An arginine, flanked by hydrophobic and aromatic side chains, marks the binding site on the target, a PorT family protein from Pedobacter. The binder is a 65-residue miniprotein with three helices.

Target sequence: MKKHFIAMVIALLPFCAVKSQINPTIKAGVTFPSISSSQSQDLQDGPGAVDYNMSTSFYVGGTVDFPLSKAFYLQTGAMVIGKGGQNEFYGNKSKIKTFYVEVPVNFLHQFPVGAHKILLGAGPYFAVAFDGSTKLTTSTGQEYNVDMRFGNDYKRADFGLNFVTGVEFAKHLTLNVGYGVGLMNIRVLASDYITDRNNVLSAGLGYRF

Starting binder sequence: DIDEENEKIKKTVKKIYKKLKEKKMSKEDKKKAFKKAQELYLIAVKNKNLGLVLDIIDLMHILQQ

Predicted starting complex, target first:
């Protein structure tokens, strides 16, 4: 399944390269990531796995918009993006902080509004984790910092859908808002019983060259 | 030794999940398993095994119901 999806995306890229005019945008902002958890419906009685509530992190990266037509663009790029979440349980606290290199592939529709542009789009993302840790605080106030071993603790890969909107002011400045919905179970050890998915709300600014 | 300890914890955690899947745990069994999970949690945190920590957190939550 993942191989066929990646192959389909790769097959579309040559068409976009033929029409390219590169206007890169550097972007940075704040993220509000969370982790949705669910338990297998086969398990005996219980509310399920523990969600990790919204926390705060950041992203930085860049995108390029390739024109497909007058009003439609293909956006791709690379982001360093913070994901994770936080939770309290039985007097303890857990804060998961992860960082991915993420490649979005968004279809954008451009709406000119006076001297401004509104951008609206969606598409898949593919991401590979390169750093992460969990801060555990016990009920007695003891703190433990545990590095995440991707491949063992959480999976290294993440895959999902982005929904993005933005406003371009004064030719160069952009205000960007996005929401990423993870479609991949990132849990490793209990993956037969528990499904964890990344969710990321983001807001930031960009500079278009 | 730490790896052997973590493997014992992993086996115990998997056993409890399996019993929950088979729906073979009484309320008393859940209380005993919860106390055991709390002990294993502290060991997993000390051993810095995040995968086990995550699994035990969820297990404690499920067992409290």
């Amino acid at each position: 399944m993942k191989k066929h999806f990646i192959a389909m995306v790769i097959a579309l890229l040559p068409f976009c390269a033929v029409k390219s005019q590169i206007n890169p945008t550097i972007k940075a902002g704040v993220t509000f990531p969370s982790i949705s958890s669910s338990q297998s419906q086969d398990l005996q009685d219980g509310p399920g796995a523990v969600d990790y509530n919204m926390s705060t992190s950041f992203y930085v990266g860049g995108t390029v918009d390739f024109p497909l037509s007058k009003a439609f663009y293909l956006q791709t790029g690379a982001m360093v993006i913070g994901k994770g979440g936080q939770n309290e349980f039985y007097g303890n606290k857990s804060k998961i902080k992860t960082f991915y290199v993420e490649v979005p592939v968004n279809f954008l529709h451009q709406f000119p509004v006076g001297a401004h542009k509104i951008l609206l789009g969606a598409g898949p993302y593919f991401a590979v984790a390169f750093d992460g840790s969990t801060k555990l605080t016990t009920s007695t106030g003891q703190e433990y910092n545990v590095d995440m071993r991707f491949g063992n603790d959480y999976k290294r890969a993440d895959f999902g859908l982005n929904f993005v909107t933005g406003v371009e002011f004064a030719k160069h400045l952009t205000l960007n808002v996005g929401y990423g919905v993870g479609l991949m179970n990132i849990r490793v050890l209990a993956s037969d019983y528990i499904t964890d998915r990344n969710n990321v709300l983001s807001a930031g600014l960009g500079y278009r060259f | 030794d730490i790896d052997e300890e973590n493997e014992k914890i992993k086996k115990t955690v998997k056993k409890i999940y399996k019993k929950l899947k088979e729906k073979k745990m009484s309320k008393e069994d859940k209380k005993k398993a919860f106390k055991k999970a709390q002990e294993l949690y502290l060991i997993a945190v000390k051993n810095k095994n995040l995968g086990l920590v995550l699994d035990i957190i969820d297990l404690m939550h499920i067992l409290q119901q």

All structures and effects described here are computed predictions, and none comes from an experiment. In the starting model, Asp55 and Asp58 on binder helix 3 form salt bridges with target Arg187. Helix 1 lies against target Gln44 and Tyr193, while helix 2 reaches Phe89, Tyr90 and Leu136. Each trial is compared with the parent sequence, the best design up to that point.

The first trial, V53M, is predicted to be neutral and is not kept. Valine at this helix 3 position rests on target Leu136, whereas methionine reaches Val146, apparently an even exchange of hydrophobic contacts.

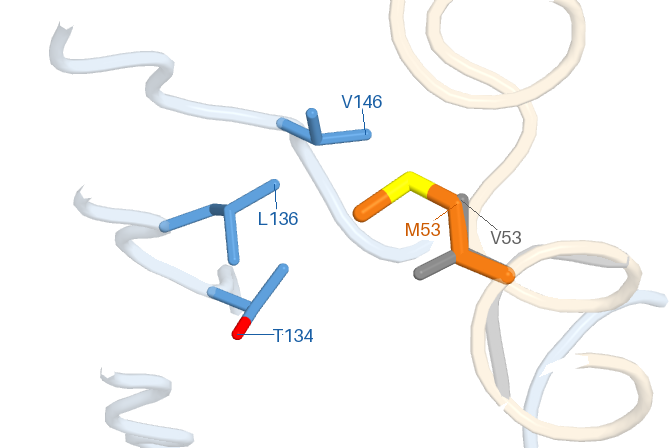
V53M is shown with the old side chain in gray, the new one in orange, and target Thr134, Leu136 and Val146 in blue. Dashes in these pictures mark polar contacts in a single prediction; the text goes by what most predictions agree on, which may be fewer bonds.

For K14M, the predicted effect is positive. The helix 1 lysine has no stable contact with the target, but methionine settles against target Leu189 and Ala190. An uncharged, flexible side chain probably suits this nonpolar loop better. K14M enters the parent sequence.

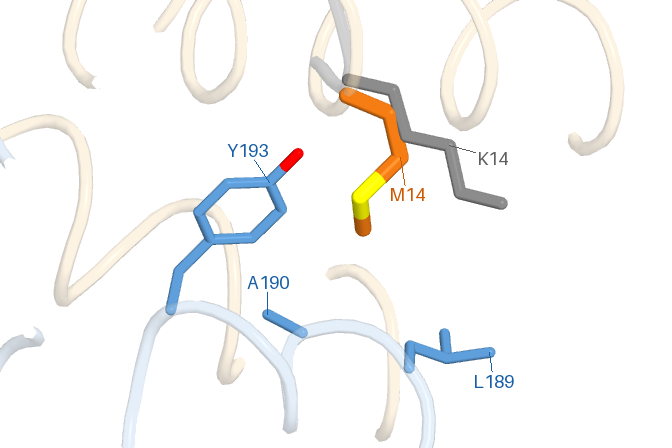
K14M is shown with target Leu189, Ala190 and Tyr193.

M60L, on helix 3, has a neutral predicted effect and is set aside. Leucine preserves the packing and backbone hydrogen bond with target Tyr90, and losing methionine's contact with Phe89 carries no evident cost.

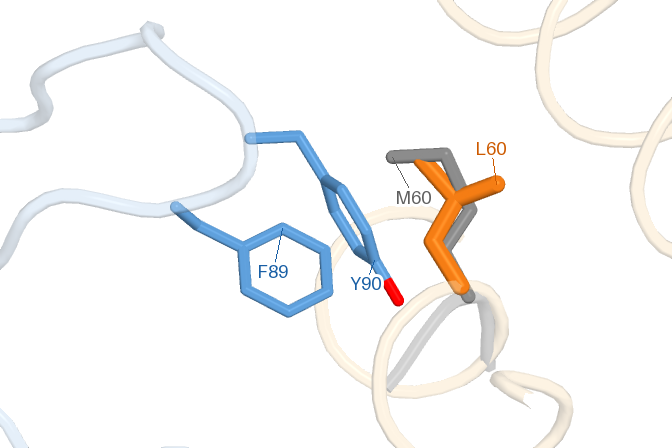
M60L appears beside target Phe89 and Tyr90.

Y17I/M60S is predicted to be deleterious. On helix 1, Tyr17 spans target Ala190, Tyr193 and Ile194, while isoleucine reaches only Tyr193, and binder Met14 loses its loop contacts. Ser60 still touches target Phe89 but no longer Tyr90. Reduced hydrophobic coverage is a likely cause, although either substitution could be responsible.

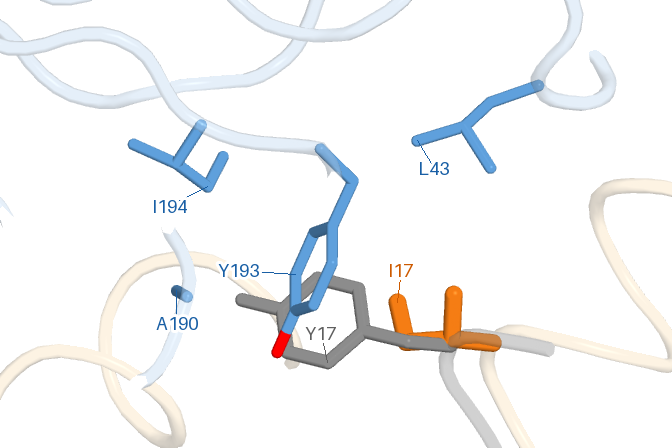
Y17I is shown with target Leu43, Ala190, Tyr193 and Ile194.

The predicted effect of V45I/L50K is strongly negative. In the parent sequence, Val45 on helix 2 contacts target Leu136 and Tyr144, and Leu50 on helix 3 contacts Thr134, Met148 and Asp153. The variant cannot be placed reliably, so its contacts are unknown. Lysine may bring charge into a largely nonpolar patch, or isoleucine may crowd its neighbors.

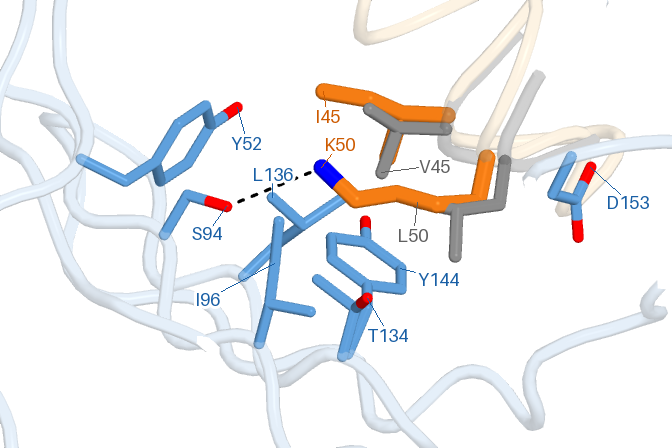
V45I/L50K is shown among target residues including Ile96, Thr134, Leu136, Tyr144 and Asp153.

Y41F/G51N has a negative predicted effect. Without its hydroxyl, the helix 2 ring keeps target Phe89 but loses Asn92. Asn51, early in helix 3, retains glycine's backbone hydrogen bond to target Asp153 and adds contacts with Asp153 and Leu189. Elsewhere, binder Asp58 loses its hydrogen bond to the backbone of target Val50. The losses may outweigh the gains, but neither substitution is isolated.

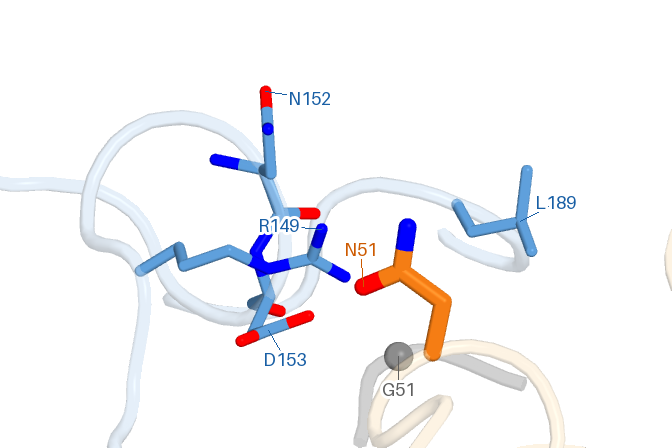
G51N appears with target Arg149, Asn152, Asp153 and Leu189.

L50V is predicted to be neutral and is not retained. Valine keeps leucine's contacts with target Thr134 and Asp153 and trades Met148 for Val146, suggesting that a smaller nonpolar side chain suffices.

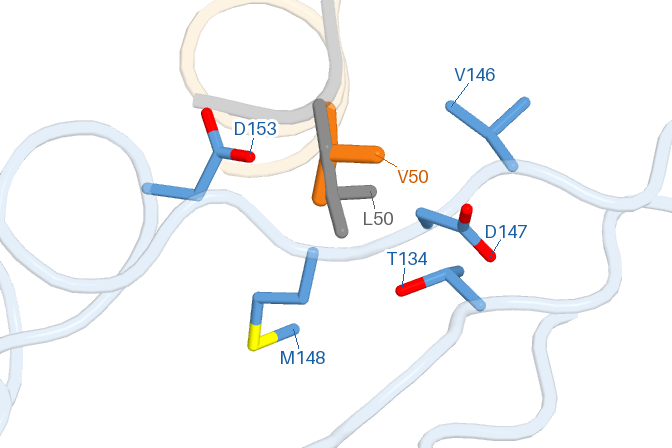
L50V is shown with target Thr134, Val146, Met148 and Asp153.

D58L is predicted to be strongly deleterious. Binder Asp58 pairs with target Arg187, hydrogen-bonds to the backbone of target Val50 and lies against Ala49 and Ile194. Leucine can form neither polar interaction, and no reliable bound arrangement emerges. The carboxylate therefore appears to anchor helix 3, despite the like charge of target Asp196 nearby.

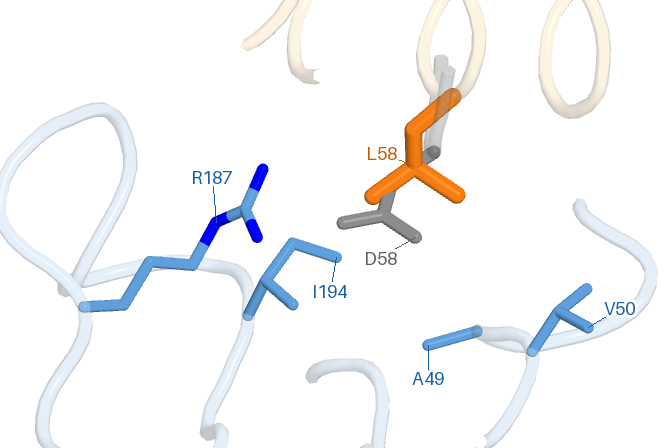
D58L is shown with target Ala49, Val50, Arg187 and Ile194.

With L20Y/D55P, the predicted effect is negative. Leu20 on helix 1 holds target Gln44 through packing and a backbone hydrogen bond, whereas tyrosine only grazes Leu43 and Asp45. Pro55 touches target Leu189 and Ala190 but lacks aspartate's polar bonds to Arg187 and Ala190. A looser hold on the Gln44 loop and proline strain in helix 3 are both plausible causes.

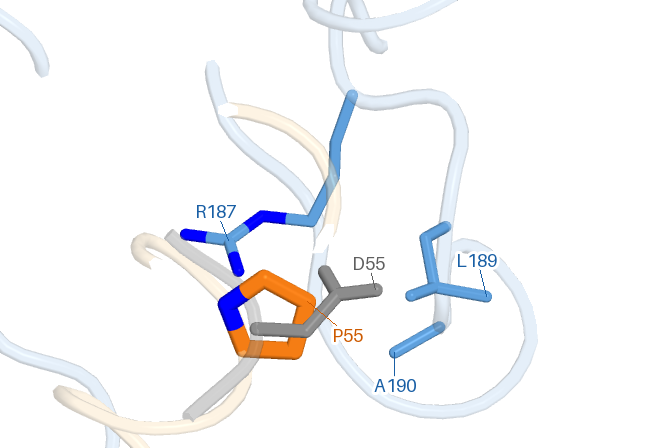
D55P appears beside target Arg187, Leu189 and Ala190.

At the binder's C-terminus, Q65R is predicted to be neutral and is not adopted. Glutamine rests on target Gly46 and Pro47, while arginine hydrogen-bonds to their backbones and to Gln39. Binder Leu20 and Lys30 lose their packing with target Gln44, which may offset the gain.

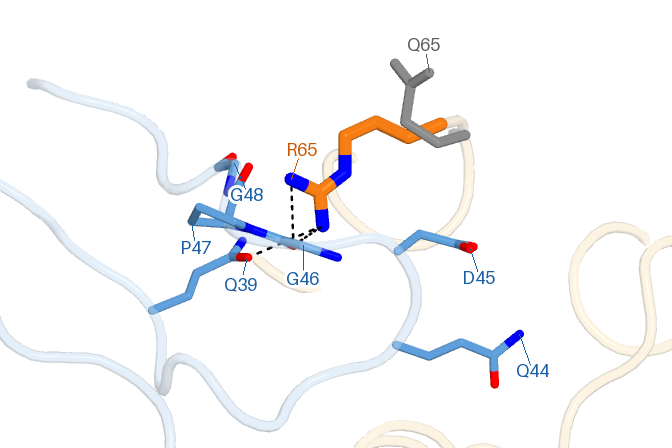
Q65R is shown with target Gln39 and the loop from Gln44 to Gly48.

G51K has a neutral predicted effect, leaving the parent sequence unchanged. The backbone hydrogen bond to target Asp153 persists, and lysine adds a hydrogen bond to Asn152 and contact with Leu189. Binder Asn49, however, loses its hydrogen bond to target Arg149. The position evidently has room for a long side chain.

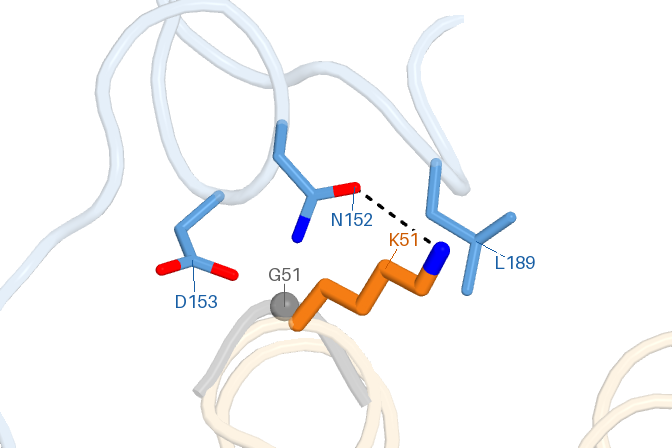
G51K appears with target Asn152, Asp153 and Leu189.

K23S/K48I, which alters two binder loops, is predicted to be deleterious. Serine gives up lysine's contact with target Gln44, and binder Lys30 disengages from Gln44 and Asp45. Ile48 touches target Val146 as lysine does. The contacts point toward the Gln44 loop, although removing two positive charges may also matter.

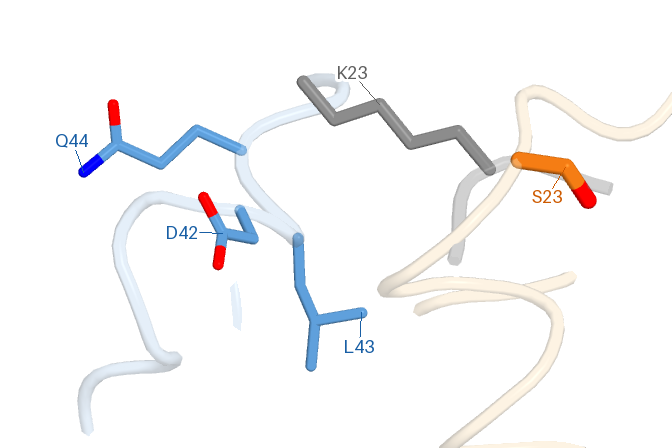
K23S is shown with target Asp42, Leu43 and Gln44.

The predicted effect of Y17F/L50Y is neutral, and neither substitution is kept. Phe17 retains target Ala190, Tyr193 and Ile194, suggesting that the ring matters more than the hydroxyl. Tyr50 leaves target Asp153, adds Ile96 and Leu136, and hydrogen-bonds to Ser94, with no net benefit for the pair.

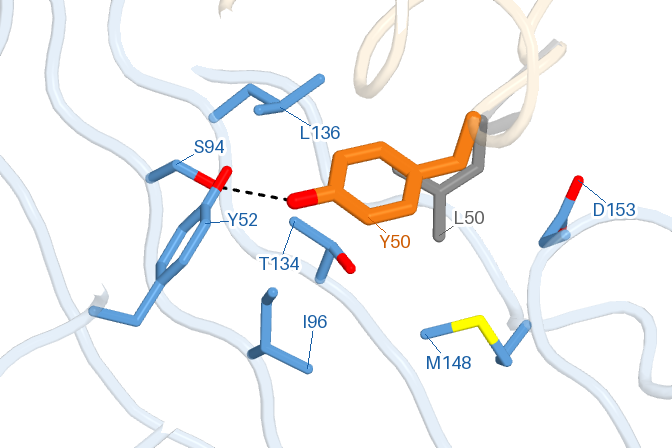
L50Y is shown among target residues including Ser94, Ile96, Thr134, Leu136 and Met148.

G51Q/I57L is predicted to be neutral and is not carried forward. Gln51 keeps the backbone bond to target Asp153 while reaching Asn152 and Leu189. Further along helix 3, Leu57 adds target Val50 to isoleucine's contact with Phe89. Losses elsewhere, including binder Met60 against target Tyr90, may cancel these gains.

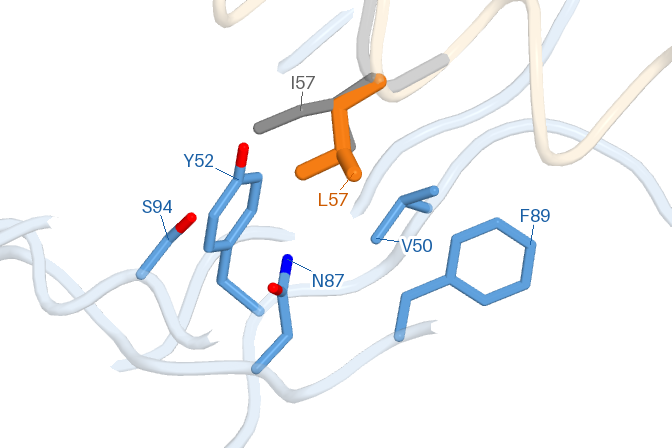
I57L appears with target Val50, Tyr52, Asn87, Phe89 and Ser94.

L54F/H61G, on helix 3, is predicted to be beneficial. Leu54 packs only against target Tyr154, whereas phenylalanine also reaches Ile96, Met148 and Asp153. Gly61 replaces histidine's contacts with target Pro47 and Val50 by a backbone-to-backbone hydrogen bond with Gly48. A better-filled pocket and a closer approach to the loop may both contribute, and both substitutions join the parent sequence.

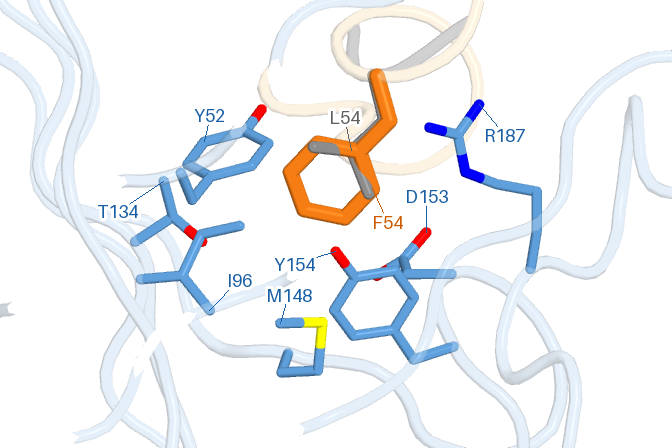
L54F is shown among target residues including Ile96, Met148, Asp153 and Tyr154.

For D55A/I57L, the predicted effect is positive, and the pair is carried forward. Ala55 gives up the salt bridge to target Arg187 and the hydrogen bond to Ala190, resting on Leu189 instead. Leu57 keeps target Phe89 but here lacks isoleucine's contact with Val50. Because I57L is part of an earlier neutral pair, alanine is the likelier contributor, perhaps through its helix preference and nonpolar surface, but no variant isolates it.

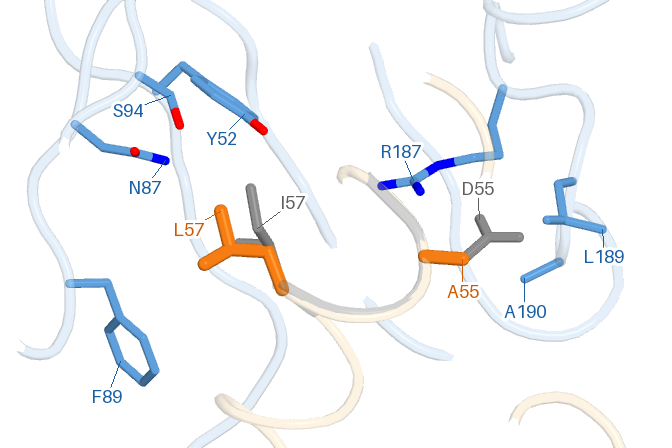
D55A/I57L is shown among target residues including Phe89, Arg187, Leu189 and Ala190.

F54L/G61S is predicted to be deleterious. Leu54 keeps target Tyr154 but withdraws from Ile96 and Met148. Ser61 bonds to the backbone of target Gly48 through its side chain, replacing glycine's main-chain bond, and touches Phe89. The result is consistent with a preference for Phe54 and Gly61 together, without separating their contributions.

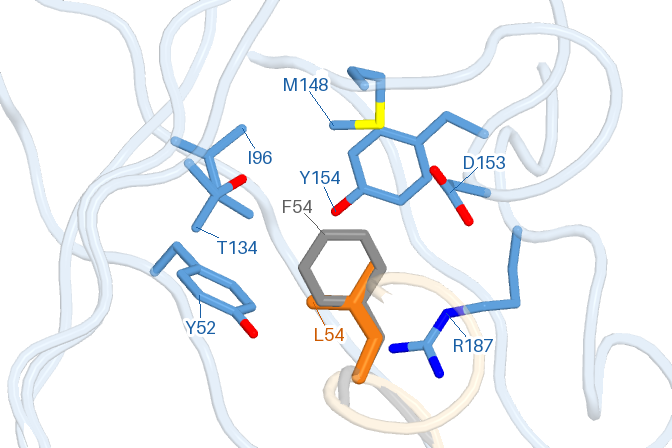
F54L appears among target residues including Ile96, Met148, Tyr154 and Arg187.

Q64A has a neutral predicted effect and is not kept. Near the binder's C-terminus, glutamine contacts target Pro47, Phe89 and Tyr90, while alanine retains only Pro47. The aromatic contacts seem dispensable from this position.

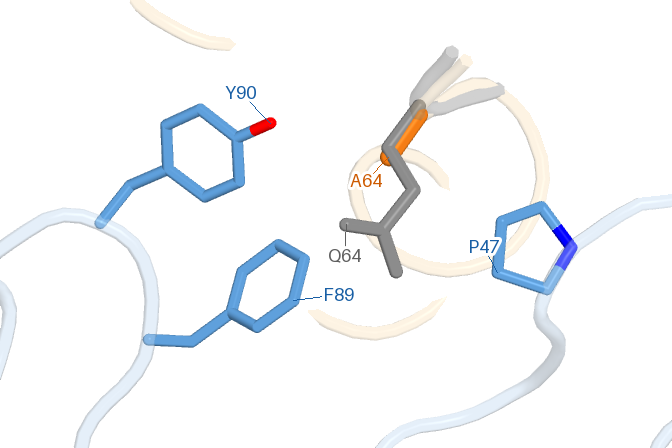
Q64A is shown with target Pro47, Phe89 and Tyr90.

The best design overall carries K14M/L54F/D55A/I57L/H61G. It ranks far above the starting binder, and its interface is predicted with confidence.

Final binder sequence: DIDEENEKIKKTVMKIYKKLKEKKMSKEDKKKAFKKAQELYLIAVKNKNLGLVFAILDLMGILQQ

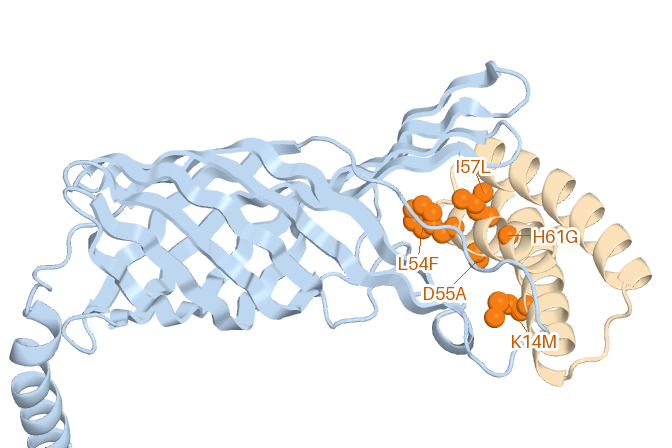
The whole final complex is shown with the target in pale blue, the binder in pale orange, and side chains that differ from the start as orange spheres.

Against this target, the predictions favor an acidic anchor surrounded by hydrophobic packing. The anchor is binder Asp58, which engages target Arg187 and the backbone of Val50. Around it on helix 3, they favor Phe54 in the target's Ile96, Met148 and Tyr154 pocket together with Gly61 against the Gly48 loop, and the small, nonpolar Ala55 together with Leu57. On helix 1, methionine at position 14 and an aromatic ring at 17 cover the target surface from Leu189 to Ile194. Binder Leu20 and Lys23 appear worth keeping against target Gln44, as do Tyr41 and Val45 on helix 2, although the evidence comes only from paired substitutions.

Binder position 50 accepts leucine, valine or tyrosine, and positions 51, 53, 60, 64 and 65 each tolerate some change without predicted gain. The clearest thing to avoid is a hydrophobic replacement for Asp58. With less certainty, the predictions also disfavor lysine at 50, proline at 55, and smaller side chains at 17 and 54.